Mutating an antibody Fv against a bacterial mRNA interferase

The target is a bacterial mRNA interferase: MHKEARRGDIWYVDWSPGRGSEQTGLRPAVIIQTDAANCNPRYPNTIVLTISTKGKAVPFHVPVNPSGGNGLQEKSFVKCEQILTISKERLIRRAGCLDDEQMEVVAAAIRRVLET

The starting Fv, numbered sequentially along each chain, is: VH: EVKLVESGGGLVQPGGSRKLSCAASGFTFSDFNMAWVRQAPGKGPEWVAFIKDDGGLKYYADTVTGRFTISRENAKNTLYLEMSSLRSEDTAMYYCARIDFYIHPVGPMDYWGQGTSVTVSS VL: DVVMTQTPLSLPVSLGDQASISCRSSQSLLAENLGNVLHWYLQKPGQSPKLLIYKASNRFSGVPDRFSGSGSGTDFTLKISRVEAEDLGVYFCSQTVQYPWTFGGGTKLEIK

A model of the two together, with the target as the first chain:
């Protein structure tokens, strides 16, 4: 069953074959595309930020601790400079979502990286 | 009870074609990713193909790419493997397998069918 | 491709013995936020494989607690604390970290 991905969701994405990111294979990512496009069945793509356990002390690597709400198992980082468009078909399983406060931190980091 | 029943095997000449079916019951088929795995006589299993629950994503082993096509009909609870340009090295027992999306989105394969045999011989 | 190597190829035992089977991978199977993506299967004579252990150490539903899995990264072990006749067959390890998914060559558990 195709389940609808929404902005702020964390999904496990199948990155096979490798897409030039730090991580290959199955890895988490957060959806940042507007739900107007996410929920449109005629639009095949979404926009994500990669999530990794390997973060640096920089403002655009937003730390996220594991929680029942986000479905992560290790302390991780949302890498706000790693903005990728992917086919919605690569979204394998929803792990959870970021809360509103964390999404605001992520949104601010994106604006800073893109100078908007 | 989760049940997977393969069919469509048999004796085929080299260069020939076959379409395998796997009938699923005892679970909501459309919620699960599926795979085909084959096992040649006296050998370990070899993964053949993967299909996402909605049919939107498919992967193949290099040994079958371009010759085999995985597909599914969720309305009929049926998984398929279309095989063409068959070779002697395709001789194997073919299993369909369910991928447990609650444990791991792309494996393990928690339930396997009993298999259907394909023999490629002149 | 990730190569999976099992030892021993054959493991003769007496009923009631402890058995230990090794699986090594050519690459780490430890995946971020997923743990060790290594699974164990038993194939009894004339049957299809059945899942025993998933993600290195988790017993699948209905699997007796005499089966245990351990290891991390590239080295994994399956142990059977007291072998019973129903445990005889071929054991396979498998990885699903990356495509192609691969299996070990098998370890045959058999009576001395």
């Amino acid at each position: 069953m195709h389940k609808e991905a929404r902005r702020g969701d964390i999904w496990y994405v199948d990155w096979s074959p490798g897409r030039g990111s730090e991580q290959t294979g199955l890895r988490p990512a957060v959806i940042i595309q507007t739900d107007a496009a996410n929920c449109n069945p005629r639009y095949p793509n979404t926009i994500v930020l990669t999530i990794s356990t390997k973060g640096k002390a920089v403002p655009f690597h937003v730390p996220v601790n594991p929680s029942g709400g986000n479905g992560l198992q290790e302390k991780s980082f949302v890498k706000c400079e790693q903005i990728l468009t992917i086919s919605k078909e690569r979204l394998i399983r929803r792990a959870g979502c970021l809360d509103d406060e964390q999404m605001e931190v992520v949104a601010a980091a994106i604006r800073r990286v893109l100078e908007t | 009870e989760v049940k997977l029943v393969e069919s469509g095997g048999g004796l085929v000449q080299p260069g020939g074609s076959r379409k395998l079916s796997c009938a699923a019951s005892g679970f909501t088929f459309s919620d699960f990713n599926m795979a085909w795995v084959r096992q040649a006589p006296g050998k370990g299993p070899e993964w053949v193909a993967f299909i996402k629950d909605d049919g939107g994503l498919k992967y193949y082993a290099d040994t079958v790419t371009g010759r085999f096509t995985i597909s599914r009909e969720n309305a009929k609870n049926t998984l398929y493997l279309e095989m063409s340009s068959l070779r002697s090295e395709d001789t194997a027992m073919y299993y369909c397998a369910r991928i447990d999306f609650y444990i791991h989105p792309v494996g393990p394969m928690d339930y396997w069918g009993q298999g259907t045999s394909v023999t490629v011989s002149s | 491709d990730v190569v999976m190597t099992q030892t021993p190829l054959s493991l003769p035992v007496s009923l009631g013995d402890q058995a230990s089977i090794s699986c090594r991978s050519s690459q780490s199977l430890l995946a971020e936020n997923l743990g060790n993506v290594l699974h164990w299967y038993l194939q009894k004579p004339g049957q299809s494989p059945k899942l025993l252990i998933y993600k290195a150490s988790n017993r699948f539903s209905g699997v007796p607690d005499r089966f245990s899995g351990s290891g991390s990264g590239t080295d994994f072990t399956l142990k059977i604390s007291r072998v019973e006749a129903e445990d005889l067959g071929v054991y396979f390890c498998s990885q699903t970290v990356q495509y192609p998914w691969t299996f070990g060559g098998g370890t045959k558990l058999e009576i001395k």

All structures and outcomes here are computed predictions, and none has been tested by experiment.

The first design is VH D53F+Y59N, both in CDR-H2. VH D53 hydrogen-bonds to the backbone of target M1, while VH Y59 rests against target D14 and S16 and bonds to the S16 backbone. The design scores level with the starting Fv, which remains the template, the best design so far. The phenylalanine lies against target M1 and K3, and the shorter asparagine only grazes D14. A gain at one site may offset a loss at the other.

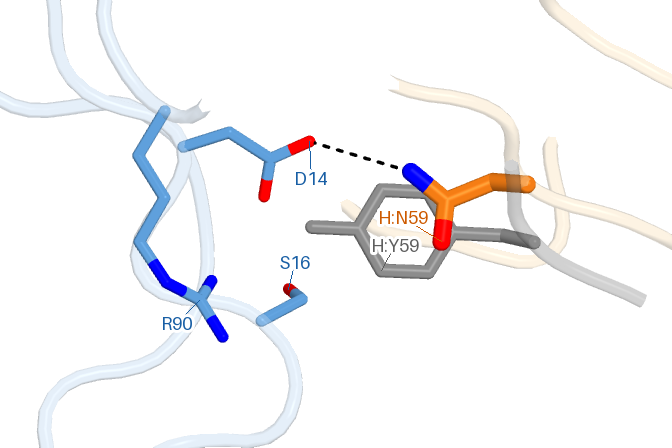
VH Y59N near target D14, S16 and R90, with the old side chain gray, the new one orange and target residues blue. Each close-up shows one of several predicted models, with close polar atoms joined by dashes; a bond that most other predictions lack is treated as absent in the text.

Next comes VH D31R+G56A. VH D31, in CDR-H1, has no steady contact, and VH G56, in CDR-H2, brushes target E89. Predicted affinity holds steady, and the template stays. The arginine just reaches target M1 and the alanine still only brushes E89, so both probably sit too far out to matter.

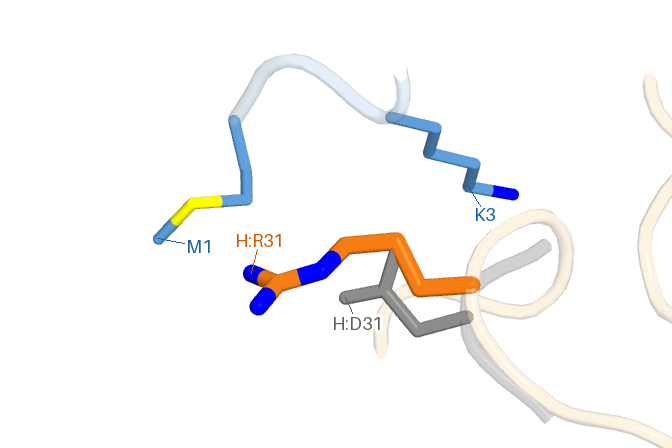
VH D31R with target M1 and K3.

VH D31P+G56L changes the same two residues, one free of the target and one skimming E89. It scores about the same as the template and is not kept. Proline and leucine make only glancing contacts with target M1 and E89, respectively. VH L57 now leans on E89 and the VH H104 backbone bonds to target R93, without evident benefit.

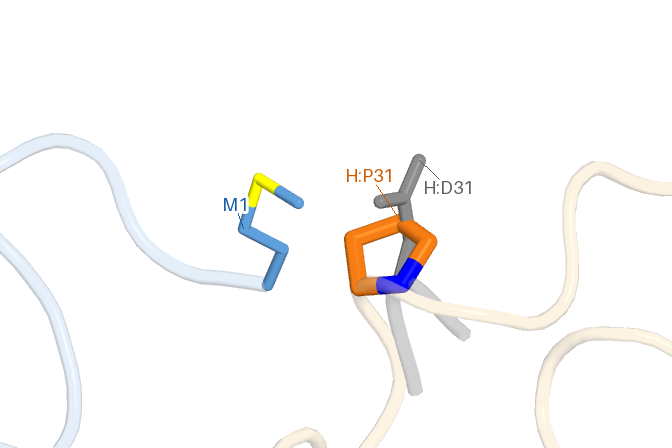
VH D31P beside target M1.

VH G56R+VL L34I pairs that glycine near target E89 with a CDR-L1 leucine that lies against target Y12 and L26. No change in binding is predicted, so the template stands. The arginine forms no salt bridge with E89, despite their opposite charges. The isoleucine keeps Y12 but loses L26, suggesting that this second contact can be spared.

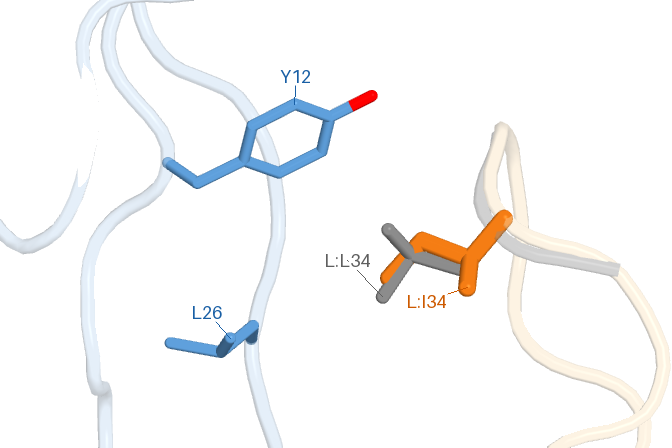
VL L34I with target Y12 and L26.

In VH G56A+L57H, the glycine beside target E89 changes along with a leucine that lightly touches target D14, E89, R90 and I92. Predicted affinity falls sharply, and the design is dropped. The model cannot place the Fv reliably, so there are no new contacts to read. Since VH G56A was tolerated earlier, suspicion falls on the histidine, whose polar ring may fit this spot poorly.

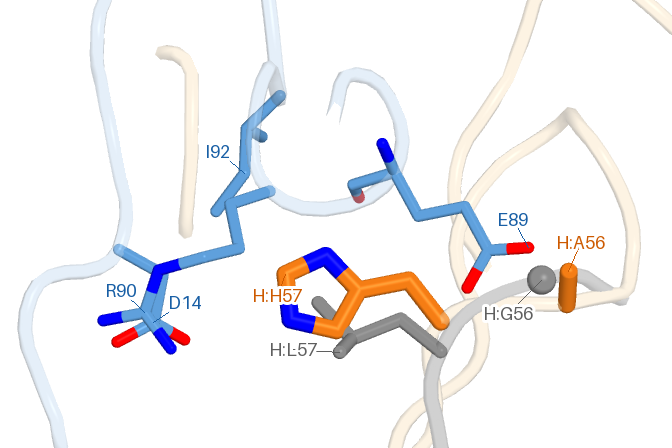
VH G56A+L57H with target D14, E89, R90 and I92.

VH Y102Q+VL N33S alters CDR-H3 and CDR-L1. VH Y102 grazes target R93. VL N33 contacts target Y12 and L72, and its backbone and side chain form hydrogen bonds involving target Y12, Q73, E74 and S76. The pair scores far below the template and is discarded, again without a trustworthy pose. Serine is plausibly too short to maintain the asparagine's network, although the lost tyrosine may also matter.

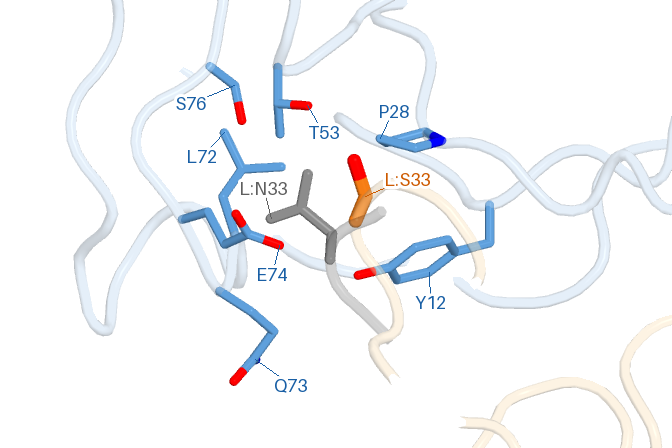
VL N33S with target Y12, L72, Q73, E74 and S76.

VH D54T+H104T replaces a CDR-H2 aspartate with no steady contact and a CDR-H3 histidine that skims target L26. This is predicted to boost binding, and it becomes the template. VH T54 hydrogen-bonds to target E89, VH K52 gains a salt bridge to that same glutamate, and VH T104 lightly touches target R93. Removing a negative charge near E89 may ease repulsion, but neither mutation is tested alone.

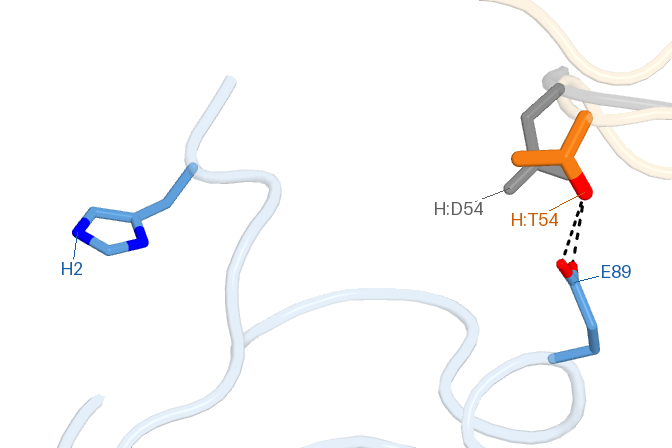
VH D54T with target H2 and E89.

VL Y99R changes a CDR-L3 tyrosine that, in the new template, hydrogen-bonds to target D14. Predicted affinity is essentially unchanged, and the tyrosine stays. The arginine forms a salt bridge with D14, packs against target S16 and bonds to its backbone. However, VH Y59 loses its own hold on D14, so the new contacts may simply replace old ones.

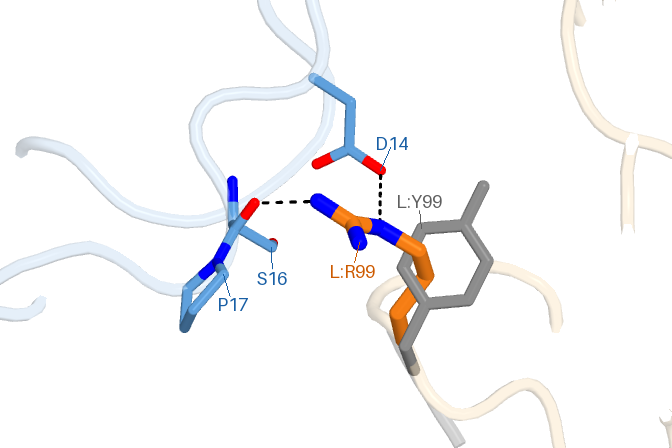
VL Y99R with target D14, S16 and P17.

VL Y99F removes just the hydroxyl from that tyrosine, the group suited to bonding with target D14. The design scores below the template and is set aside. The phenylalanine makes no steady contact, and packing is also lost at VH Y59 and VL N33. Taken with the arginine result, this suggests that the position needs a hydrogen-bond donor for D14.

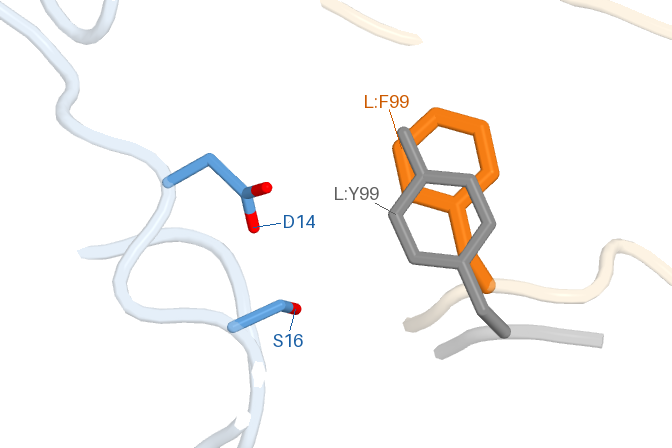
VL Y99F with target D14 and S16.

VH Y59L+VL L34G replaces the tyrosine that bonds to target D14 and covers D14 and S16, along with the leucine against target Y12 and L26. The pair is predicted to diminish binding greatly and is not retained. The new leucine only grazes target D14 and G18, the glycine only grazes Q73, and a new salt bridge from VH D62 to target R19 does not compensate. Earlier designs tolerated VH N59 and VL I34, so losing the hydrophobic side chain at VL 34 is a plausible cause, though weakening both sites together could also explain it.

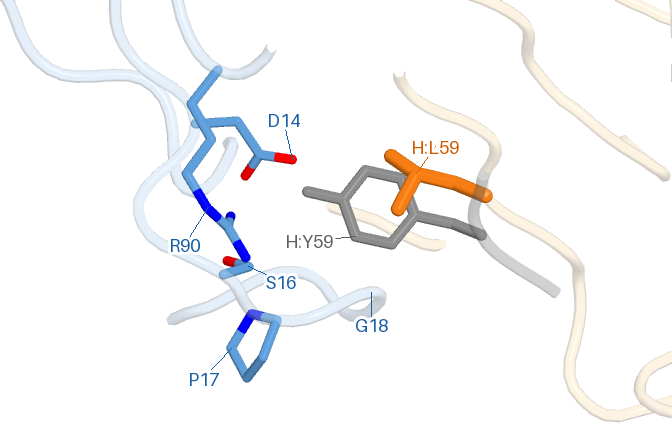
VH Y59L with target D14, S16, P17, G18 and R90.

VH F101M+I103L lies within CDR-H3, where the phenylalanine rests on target M1 and R93 and the isoleucine brushes R93. Predicted affinity rises, making this the template. The methionine keeps the M1 contact, and its backbone hydrogen-bonds to R93, while the leucine still only brushes R93. A flexible side chain may let the loop settle better, but the credit belongs to the pair.

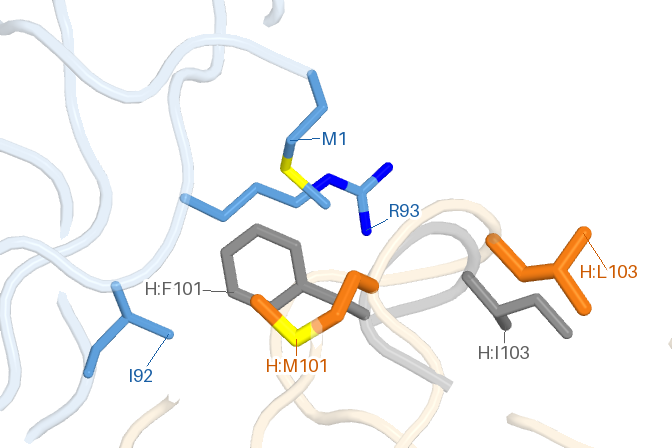
VH F101M+I103L with target M1, I92 and R93.

VH L103I+VL N33F restores the isoleucine near target R93 and replaces the asparagine that bonds to target Y12, Q73, E74 and S76. It scores below the template, which is kept. VH I103 touches R93 just as lightly. VL F33 packs against target Y12, P28, I51, S52 and T53, but all the hydrogen bonds at this position disappear. Broader packing seems a poor substitute for them, although the reversion may contribute to the drop.

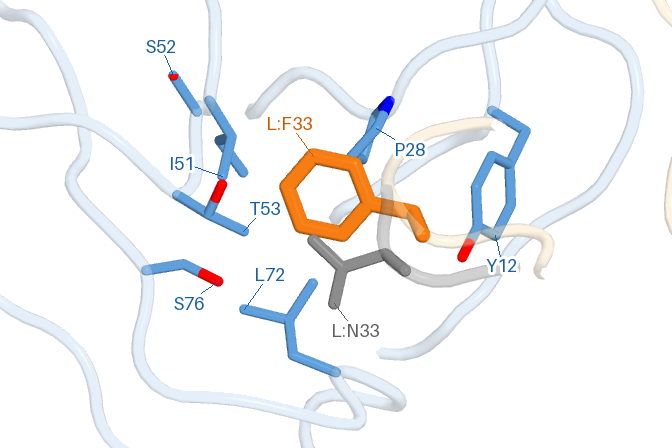
VL N33F with target Y12, P28, I51, S52, T53 and S76.

VL V97G changes a CDR-L3 valine whose backbone bonds to target T24. Predicted binding stays about where it was, and the mutation is not carried forward. The glycine loses that bond and barely reaches target G25, so the T24 contact appears dispensable.

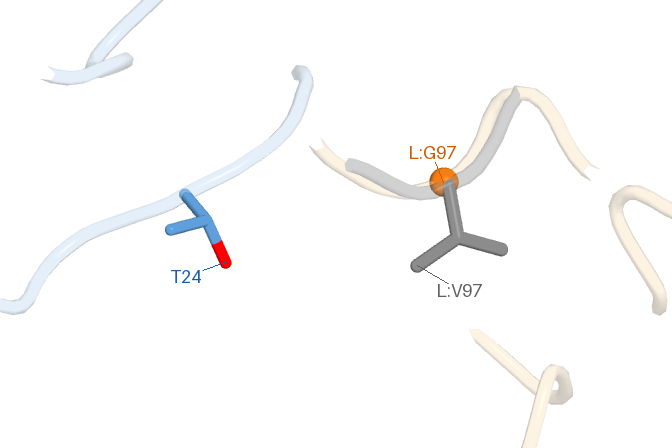
VL V97G beside target T24.

VH V106A trims a CDR-H3 valine that sits against target L26. The design scores above the template and takes its place. The alanine now only skims L26, and VL Q98 loses its packing against target E22. The contacts do not explain the gain, though a smaller side chain might relieve crowding.

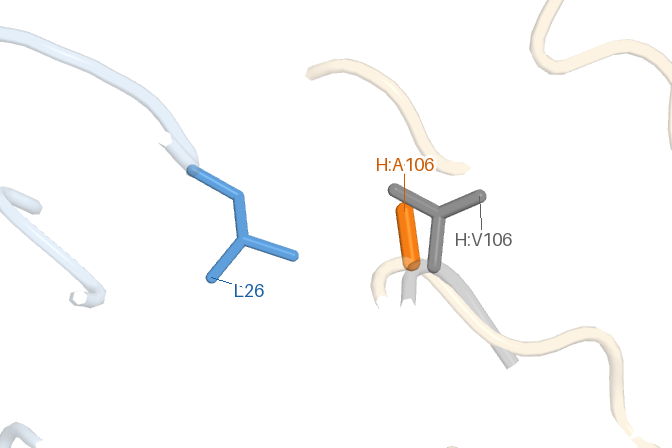
VH V106A beside target L26.

VH G56H+P105M changes the glycine near target E89 and a CDR-H3 proline nestled against target Y12 and R93. Predicted affinity drops steeply, so the template remains. The Fv shifts on the target: the histidine packs against E89, the methionine backbone bonds to target D14, and VH L57 and VL Y99 lose their D14 contacts. Because VH 56 has accepted several side chains, losing the proline's rigid shape is the likelier cause, though this is not isolated.

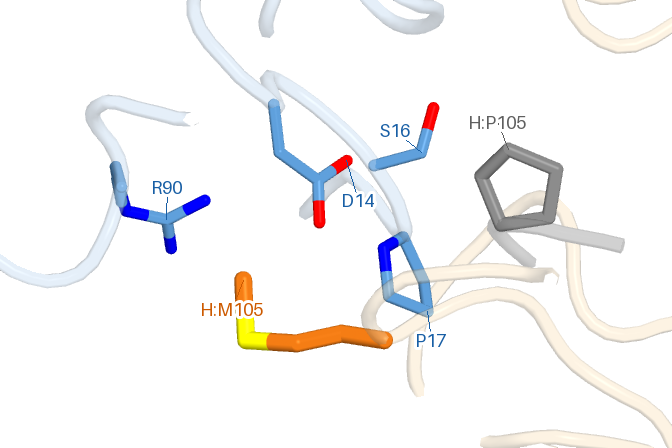
VH P105M with target D14, S16, P17 and R90, with the old binder laid onto the new pose.

VH D53E lengthens an aspartate that now just grazes target H2. It scores on a par with the template and is not adopted. The glutamate makes no steady contact, as might be expected at the edge of an interface.

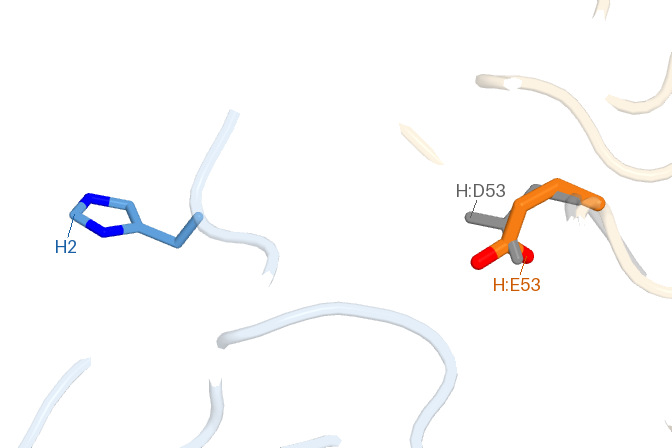
VH D53E near target H2.

The best design carries VH D54T+F101M+I103L+H104T+V106A with an unchanged VL. It scores far above the starting Fv, and its interface is predicted with confidence. Its sequence is: VH: EVKLVESGGGLVQPGGSRKLSCAASGFTFSDFNMAWVRQAPGKGPEWVAFIKDTGGLKYYADTVTGRFTISRENAKNTLYLEMSSLRSEDTAMYYCARIDMYLTPAGPMDYWGQGTSVTVSS VL: DVVMTQTPLSLPVSLGDQASISCRSSQSLLAENLGNVLHWYLQKPGQSPKLLIYKASNRFSGVPDRFSGSGSGTDFTLKISRVEAEDLGVYFCSQTVQYPWTFGGGTKLEIK

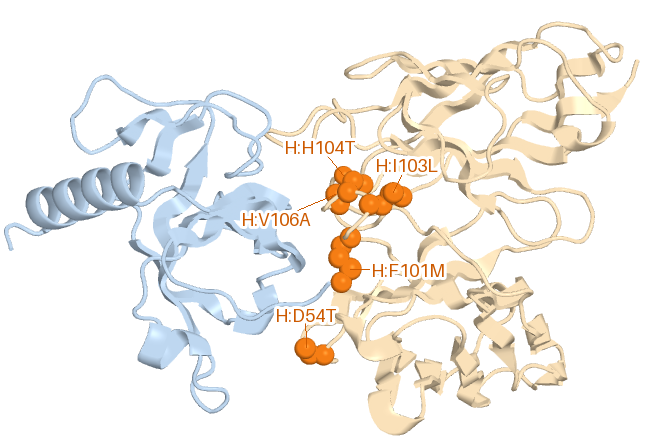
The final complex, with the target pale blue, the Fv pale orange and side chains that differ from the start as orange spheres.

The predictions favor a binder that meets this target's acidic residues with hydrogen-bond donors. Target E89 pairs with the positive VH K52 and the neutral hydroxyl of VH T54. Target D14 takes bonds from VH Y59 and VL Y99, where arginine also serves, with VH L57 packed alongside. In CDR-L1, the favored arrangement has VL N33 bonding to target Y12, Q73, E74 and S76, VL E32 bonding to T53, and leucine or isoleucine at VL 34 against Y12. In CDR-H3, VH M101, Y102 and P105 pack around target R93, and a small alanine is preferred to valine at VH 106, beside L26.

Substitutions at VH 31, VH 53 and VL 97 bring little predicted change, as do most at VH 56. The clearest thing to avoid is a side chain at VL 99 that cannot donate a hydrogen bond. On the less certain evidence of paired mutations, the predictions also argue against replacing VL N33 or VH P105, putting histidine at VH 57, or combining glycine at VL 34 with leucine at VH 59.